Fitting a nanobody to a MoaD/ThiS family protein

How does a binder grip a surface that mixes greasy side chains, charged groups and a glycine-tipped tail offering little besides backbone? That is the chemical problem posed by this site on a MoaD/ThiS family protein from Lentisphaera.

Target sequence: MAHKVKLWGQLKHIAGEEYVEVSGAKTVKELVFHLAEQKTEISEMLLVDGQPNPSILVFVNDNQHLWENPTELQESDAITLMSPIAGG

Starting nanobody: QVQLVESGGGVVQPGRSLRLSCAASGSTDSIFLSGWYRQAPGKQRELVASILSSSGTPNYADSVKGRFTISRDNSKNTMYLQMNSLKPEDTAVYYCYAILYYEPSPGVEELLQYWGQGTQVTVSS

Computed backbone of the complex, before any changes:
Amino acid sequence: MAHKVKLWGQLKHIAGEEYVEVSGAKTVKELVFHLAEQKTEISEMLLVDGQPNPSILVFVNDNQHLWENPTELQESDAITLMSPIAGG
Amino acid sequence: QVQLVESGGGVVQPGRSLRLSCAASGSTDSIFLSGWYRQAPGKQRELVASILSSSGTPNYADSVKGRFTISRDNSKNTMYLQMNSLKPEDTAVYYCYAILYYEPSPGVEELLQYWGQGTQVTVSS
Repeated sequence: MAHKVKLWGQLKHIAGEEYVEVSGAKTVKELVFHLAEQKTEISEMLLVDGQPNPSILVFVNDNQHLWENPTELQESDAITLMSPIAGG
Repeated sequence: QVQLVESGGGVVQPGRSLRLSCAASGSTDSIFLSGWYRQAPGKQRELVASILSSSGTPNYADSVKGRFTISRDNSKNTMYLQMNSLKPEDTAVYYCYAILYYEPSPGVEELLQYWGQGTQVTVSS
């Protein structure tokens, strides 16, 4: 199953795309790993020490994904990743 | 930009309750997402609860689900975390945070993250 992942913030800017299609992910964690492999220019933003970067915000539909809560993805899920920067 | 000020932390016995408050000032209409992180000694900061401004949809870590409730009072620009049935594992510094969404021109988005200074919660007998 494939997901059209929306990128916001610095992720979008560096990747040069608003949407990236990611296939074969059953969980948010797998989706982040697959995305990092597909878009190497944002890999270091997505992963820290080989694990998902907790500073990246992930939404499944309107619900913020919490990394301690394993979540299986469904075909219809809309995925958004956000990379905020420090406010002023 | 916003300023966030937490209050309500303290030392309590297991099974007791506390209510944390996070008062926001400044460009509060631009807040897209807000919530609470916590950090115990020697551990990484972890998200506890969040609330989406547009829908009011809350999300909770499994470790606090059923015990903690996040809410907002928009008339006071204040977010709350009601913490019931506290356990020693809940001992941490609790930080409120906010993400502001700003689009100064079409297709140019800025996501800015702001943090409070933290309030200590200690649960011990």

All structures and binding outcomes here are computed predictions, not measurements. Numbering runs sequentially along each chain, without an antibody scheme.

In the starting model, the nanobody's CDR3 loop lies against target Trp8, Leu57, Met82 and Pro84 and pairs with the backbone of the target's tail. CDR1 meets target Phe59 and Met82, while CDR2 and the framework reach the region around target Gln64. Each variant is made from the current lead, the best nanobody so far.

Is the combination L52H, Q113H and Y114K harmful or helpful to the complex?

Prediction: Very harmful. In the starting design, binder Leu52 grazes target Phe59 and Asp62. Binder Gln113 rests on target Pro84 and pairs with the backbone of Ile85 and Gly87, while binder Tyr114 covers target Gly87 and hydrogen-bonds to Gly88. The variant cannot be placed reliably on the target, so the damage cannot be traced to one substitution.

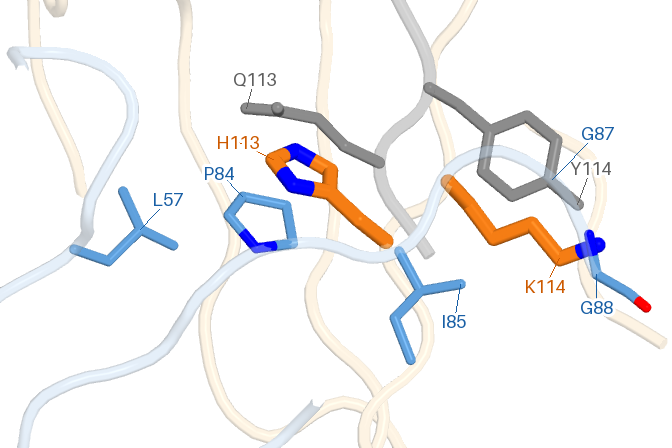
Q113H and Y114K near target Pro84, Ile85, Gly87 and Gly88, with old side chains gray, new ones orange and target residues blue. Here and below, any dashes link polar atoms that lie close in one sampled model; the text goes by what most predictions agree on, which may be fewer bonds.

If a variant with T57Q, I99H and Y101I were built, would it beat the current lead?

Prediction: Most likely, yes. Each new side chain keeps its predecessor's partners: binder Gln57 skims target Asn63, binder His99 lies on target Leu57 and Pro84, and binder Ile101 meets target Trp8. Elsewhere, binder Leu111 gains target Leu57, and some framework contacts with target Gln64 and Glu68 disappear. CDR3 may be seated better, though no single substitution can take the credit. All three are carried forward.

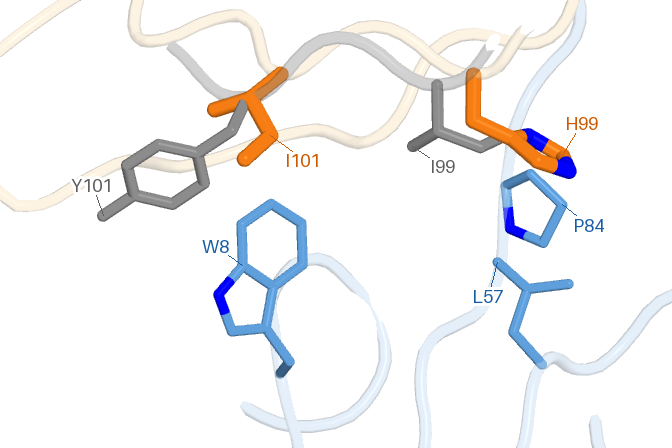
I99H and Y101I beside target Trp8, Leu57 and Pro84.

What binding outcome is expected of F32G relative to the current lead?

Prediction: Likely impaired. Binder Phe32, in CDR1, nestles against target Phe59 and Met82, whereas glycine makes no lasting contact. Removing the side chain probably leaves this hydrophobic patch uncovered and may also loosen the loop. The lead is unchanged.

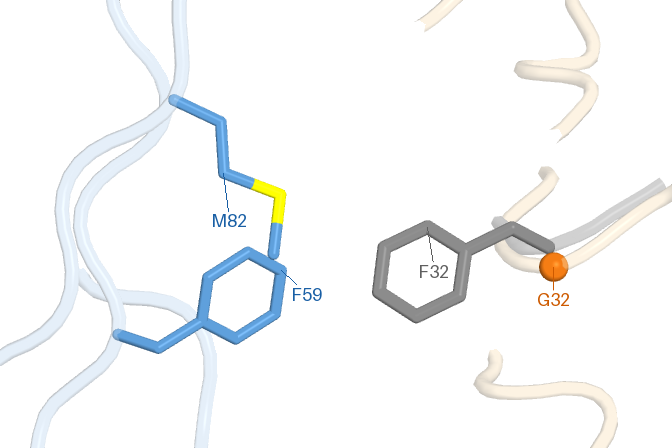
F32G beside target Phe59 and Met82.

Is complex formation favoured or disfavoured by N59G, E109K and Y114R together?

Prediction: Strongly disfavoured. In the lead, binder Asn59 touches target Leu66, binder Tyr114 covers target Gly87, and binder Glu109 contacts target Trp8 and forms a salt bridge with Lys12. No dependable complex emerges for the variant. Placing a lysine opposite another lysine is a plausible cause, but the other substitutions may contribute.

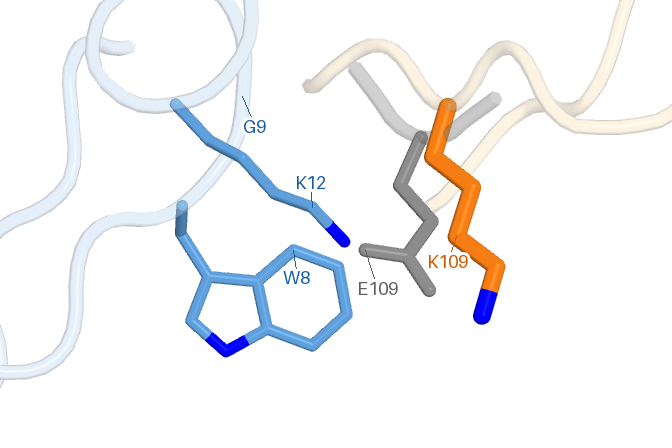
E109K beside target Trp8, Gly9 and Lys12.

Would one anticipate that L111M binds less well than the current lead?

Prediction: Yes, weaker binding is anticipated. Binder Leu111, in CDR3, sits among target Trp8, Leu57, Met82 and Pro84 and shares a backbone hydrogen bond with Ile85. Methionine keeps everything except the Trp8 contact. Branched leucine seems to fill this hollow better than an unbranched chain, and it stays.

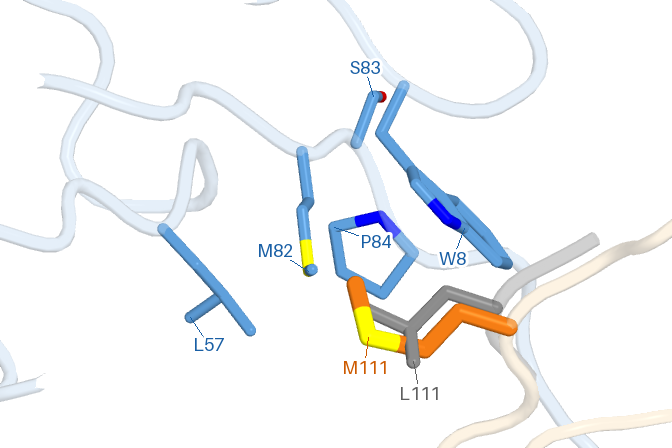
L111M among target Trp8, Leu57, Met82 and Pro84.

Does F32L harm or help the complex?

Prediction: It helps. Binder Leu32 keeps target Met82 but gives up Phe59, and neighbouring binder Leu33 gains contact with target Gln64. Taken with the glycine result, this suggests that the position benefits from a hydrophobic side chain, with leucine letting CDR1 settle better than a ring does. F32L joins the lead.

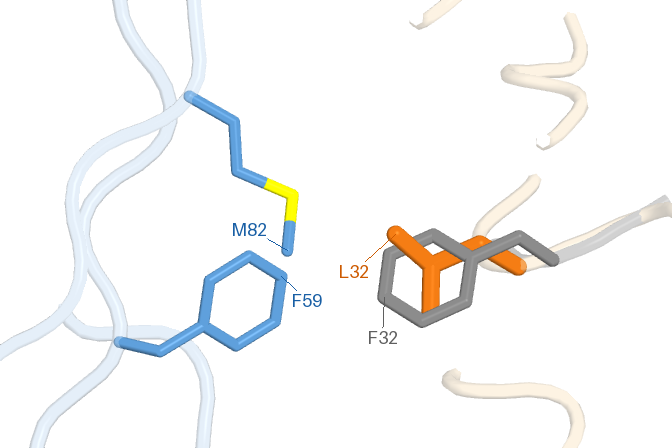
F32L beside target Phe59 and Met82.

Would a variant carrying L32W, L33M and L112F outperform the current lead?

Prediction: Probably not; it would fall far short. Binder Trp32 reaches target Phe59 as well as Met82, binder Met33 trades target Leu57 and Gln64 for Phe59, and binder Phe112 stays on target Ile85. Despite new hydrogen bonds elsewhere, binder Glu109 loses target Gly9 and its salt bridge to Lys12, and binder Glu46 approaches the like-charged target Glu68. The added bulk may shift the whole interface. None is kept.

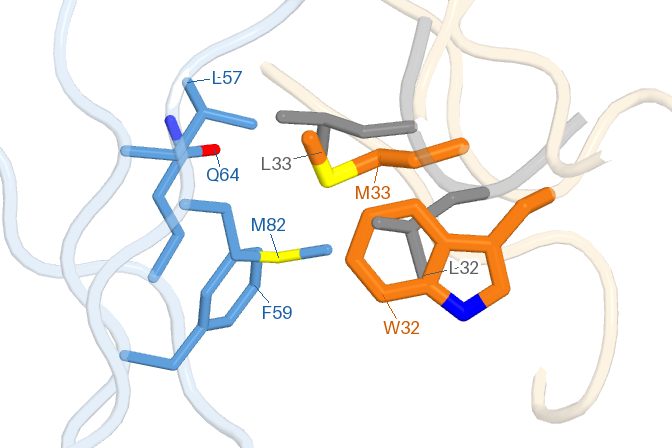
L32W and L33M near target Leu57, Phe59, Gln64 and Met82.

How should L32V, I101F and L111F together compare with the current lead?

Prediction: Binding is likely to be greatly impaired. All three binder positions face nonpolar surface in the lead: 32 meets target Met82, 101 meets target Trp8, and 111 fills the hollow between them. The variant has no trustworthy bound arrangement to inspect. Since every replacement is still hydrophobic, size and shape are the likelier problems.

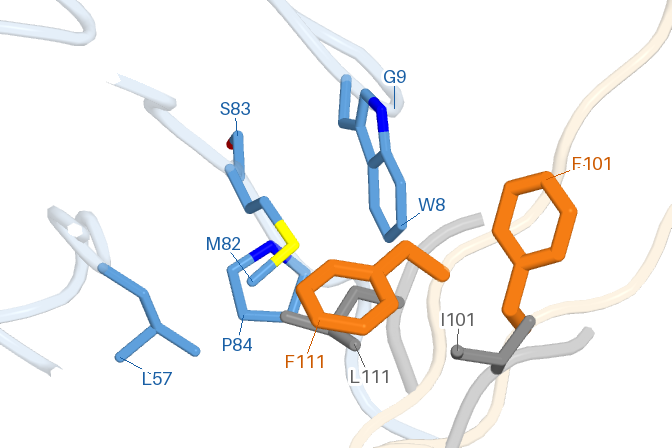
L111F and I101F near target Trp8, Leu57, Met82 and Pro84.

Does L112V favour or disfavour complex formation?

Prediction: It disfavours it. Binder Val112 still touches target Ile85, as leucine does, but binder Glu110 loses that same partner and binder Glu109 loses its packing and hydrogen bond with target Gly9. Valine is shorter and branches next to the backbone, which may disturb this stretch of CDR3. Leucine is retained.

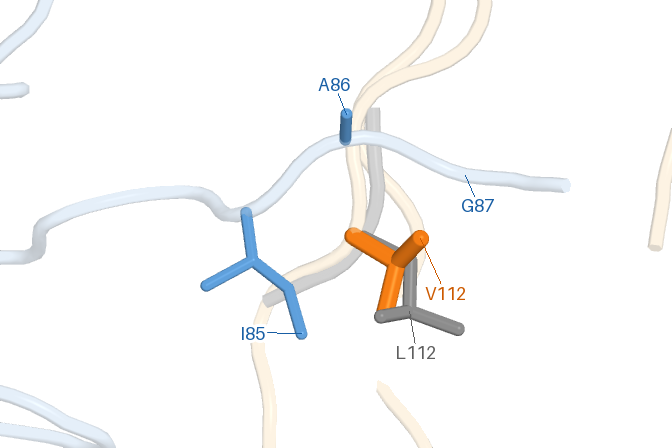
L112V beside target Ile85, Ala86 and Gly87.

Should one expect weaker binding from L33R, E109Q and L112G?

Prediction: Yes, much weaker. In the lead, binder Leu33 lies against target Leu57 and Gln64, binder Glu109 engages target Trp8, Gly9, Lys12 and His13, and binder Leu112 covers target Ile85. The variant's position is unresolved. It brings charge to a nonpolar contact, neutralises a salt-bridge partner and deletes a packing side chain, any of which could be costly.

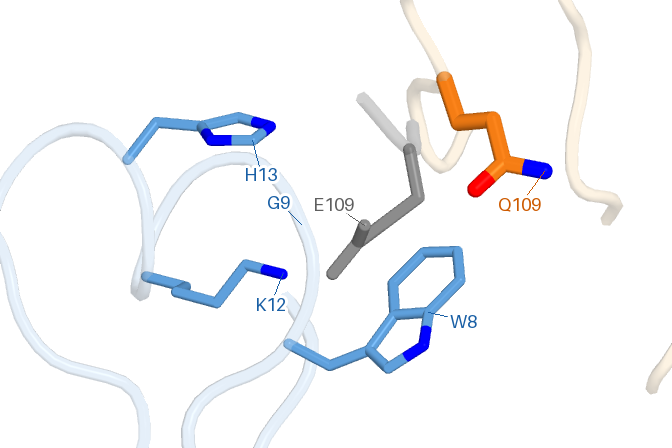
E109Q near target Trp8, Gly9, Lys12 and His13, with the variant laid onto the earlier design's pose.

Are N59S, E109V and L111V jointly harmful or helpful?

Prediction: Severely harmful. These shorten the binder side chains facing target Leu66, Lys12 and the hollow beside Trp8, respectively, and no convincing complex results. Valine cannot form a salt bridge at binder position 109 and may be too short at 111, although the effects cannot be separated.

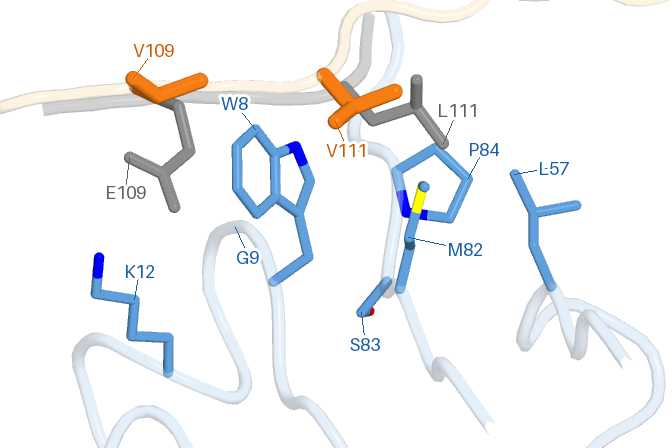
L111V and E109V near target Trp8, Lys12, Leu57, Met82 and Pro84.

Assuming I101R were built, would it beat the current lead?

Prediction: Probably not; it would trail by a wide margin. Binder Ile101 leans on target Trp8, and this substitution alone leaves the nanobody without a reliable placement. Arginine can stack on tryptophan in other settings, but here its length and charge, perhaps too near target Lys12, appear unsuitable.

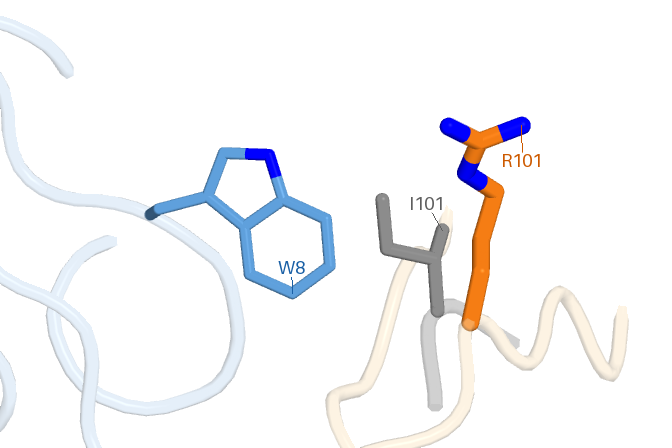
I101R beside target Trp8.

What outcome is expected from I101F, E109R and E110H?

Prediction: Binding is likely to be far poorer than the lead's. Binder Phe101 keeps target Trp8, and binder His110 keeps target Ile85. Binder Arg109 also holds Trp8, but loses glutamate's contacts with target Gly9, Lys12 and His13, while framework hydrogen bonds rearrange around target Glu68 and Asn69. Charge reversal is the natural suspect, though it is not tested alone.

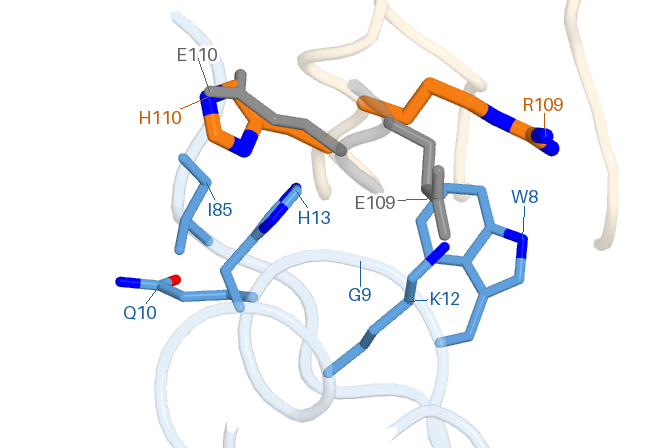
E109R and E110H near target Trp8, Gly9, Lys12, His13 and Ile85.

Is the complex favoured or disfavoured by L32Y, L33F and I101V?

Prediction: Heavily disfavoured. The lead's two CDR1 leucines fit against target Met82, Leu57 and Gln64, and binder Ile101 meets target Trp8. Two rings might crowd the first patch, and valine might cover less of the second. With no credible model of this complex, both ideas remain conjecture.

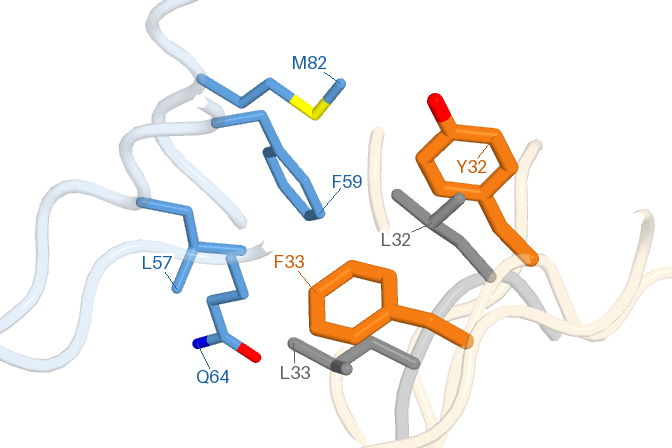
L33F and L32Y near target Leu57, Phe59, Gln64 and Met82.

Would one anticipate poorer binding with V108H, E110L and Q113L?

Prediction: No; one would anticipate better binding. Binder position 108 has no stable contact before or after. Binder Leu110 only brushes target Trp8, Gln10 and Ile85, where glutamate rests on Ile85, and binder Leu113 preserves the backbone bonds to target Ile85 and Gly87. Binder Glu109 even loses target Gly9, so the contacts do not explain the gain. All three substitutions enter the lead.

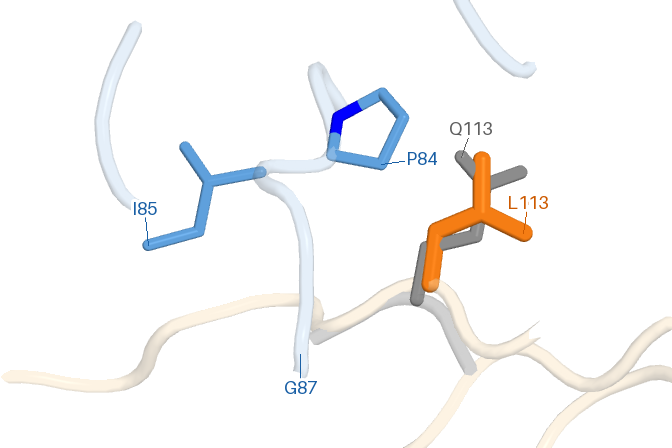
Q113L beside target Pro84, Ile85 and Gly87.

Is L52N harmful or helpful to the complex?

Prediction: Harmful. In the current lead, binder Leu52 in CDR2 presses against target Phe59. Asparagine loses that contact and merely skirts target Asp62. A polar amide is probably a poor replacement for hydrocarbon against this ring, and leucine stays.

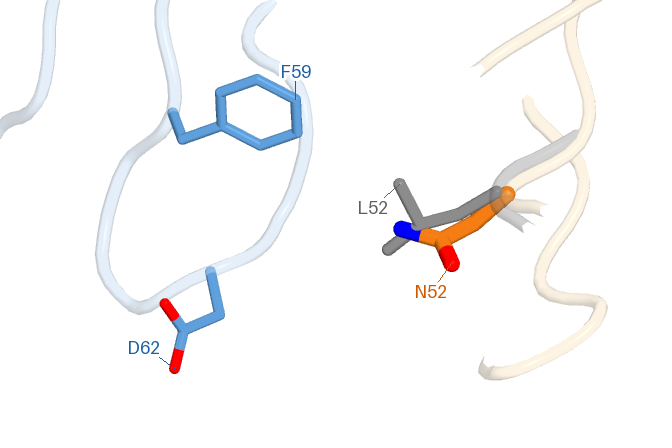
L52N beside target Phe59 and Asp62.

If built, would a variant with S50Y, I101Y and L110Q surpass the current lead?

Prediction: Probably not; it would do much worse. In the lead, binder Ser50 hydrogen-bonds to target Gln64, binder Ile101 touches target Trp8, and binder Leu110 makes only glancing contacts. The variant finds no well-defined binding position. Because the starting design accommodates Tyr101, crowding at binder position 50 is a reasonable but unproven explanation.

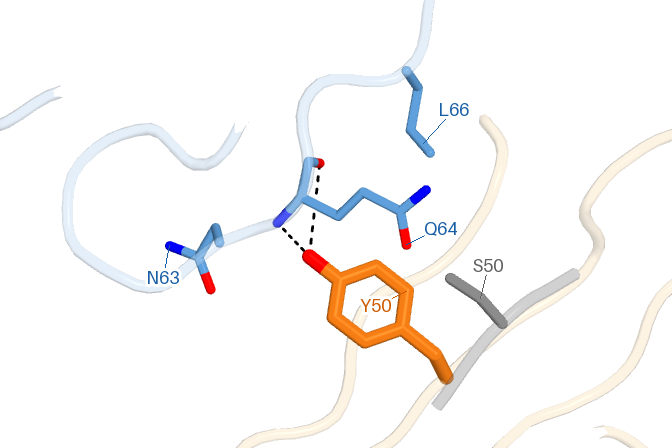
S50Y beside target Asn63, Gln64 and Leu66.

How is binding expected to change with S50F, L111Y and L113V?

Prediction: It is likely to be sharply impaired. Binder Phe50 lacks the hydroxyl that bonds to target Gln64, binder Tyr111 may overfill the hollow beside target Trp8, and binder Val113 could alter backbone pairing with target Ile85 and Gly87. The modelled complex is too uncertain to distinguish these possibilities, and the lead stands.

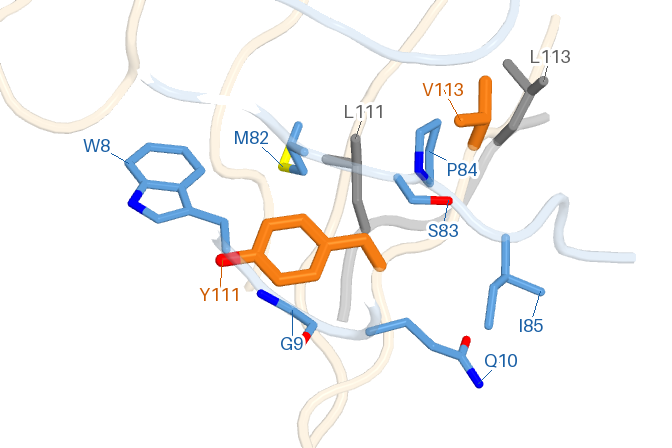
L111Y and L113V near target Trp8, Met82, Pro84 and Ile85.

The best design overall carries F32L, T57Q, I99H, Y101I, V108H, E110L and Q113L. It is predicted to bind far better than the starting nanobody, through a confidently modelled interface.

Final sequence: QVQLVESGGGVVQPGRSLRLSCAASGSTDSILLSGWYRQAPGKQRELVASILSSSGQPNYADSVKGRFTISRDNSKNTMYLQMNSLKPEDTAVYYCYAHLIYEPSPGHELLLLYWGQGTQVTVSS

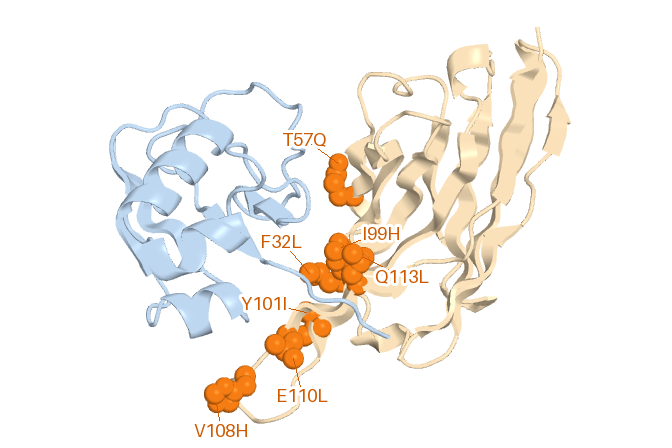
The whole final complex, with the target pale blue, the binder pale orange and side chains that differ from the start as orange spheres.

What, then, does this target want? The predictions favour medium-sized aliphatic side chains on its hydrophobic face. Single substitutions support binder Leu111 among target Trp8, Leu57, Met82 and Pro84, binder Ile101 on target Trp8, and binder leucines 32, 52 and 112 on target Met82, Phe59 and Ile85, respectively. Binder Leu33 and His99 add cover over target Leu57, while the backbone at binder positions 111 and 113 pairs with the target's tail and binder Tyr114 lies over it.

Less directly, since the evidence comes from combined substitutions, the predictions favour a small hydrogen-bonding residue at binder position 50 and glutamate at 109. That glutamate rests on target Trp8 in the final model and pairs with target Lys12 in earlier leads. The same kind of evidence argues against positive charge at 109 and aromatic rings at binder positions 33, 50 and 111. The clearest things to avoid are stripping away, shortening or adding polarity to the binder's aliphatic contacts at positions 32, 52, 101 and 112, and assuming that any hydrophobic residue can stand in for Leu111.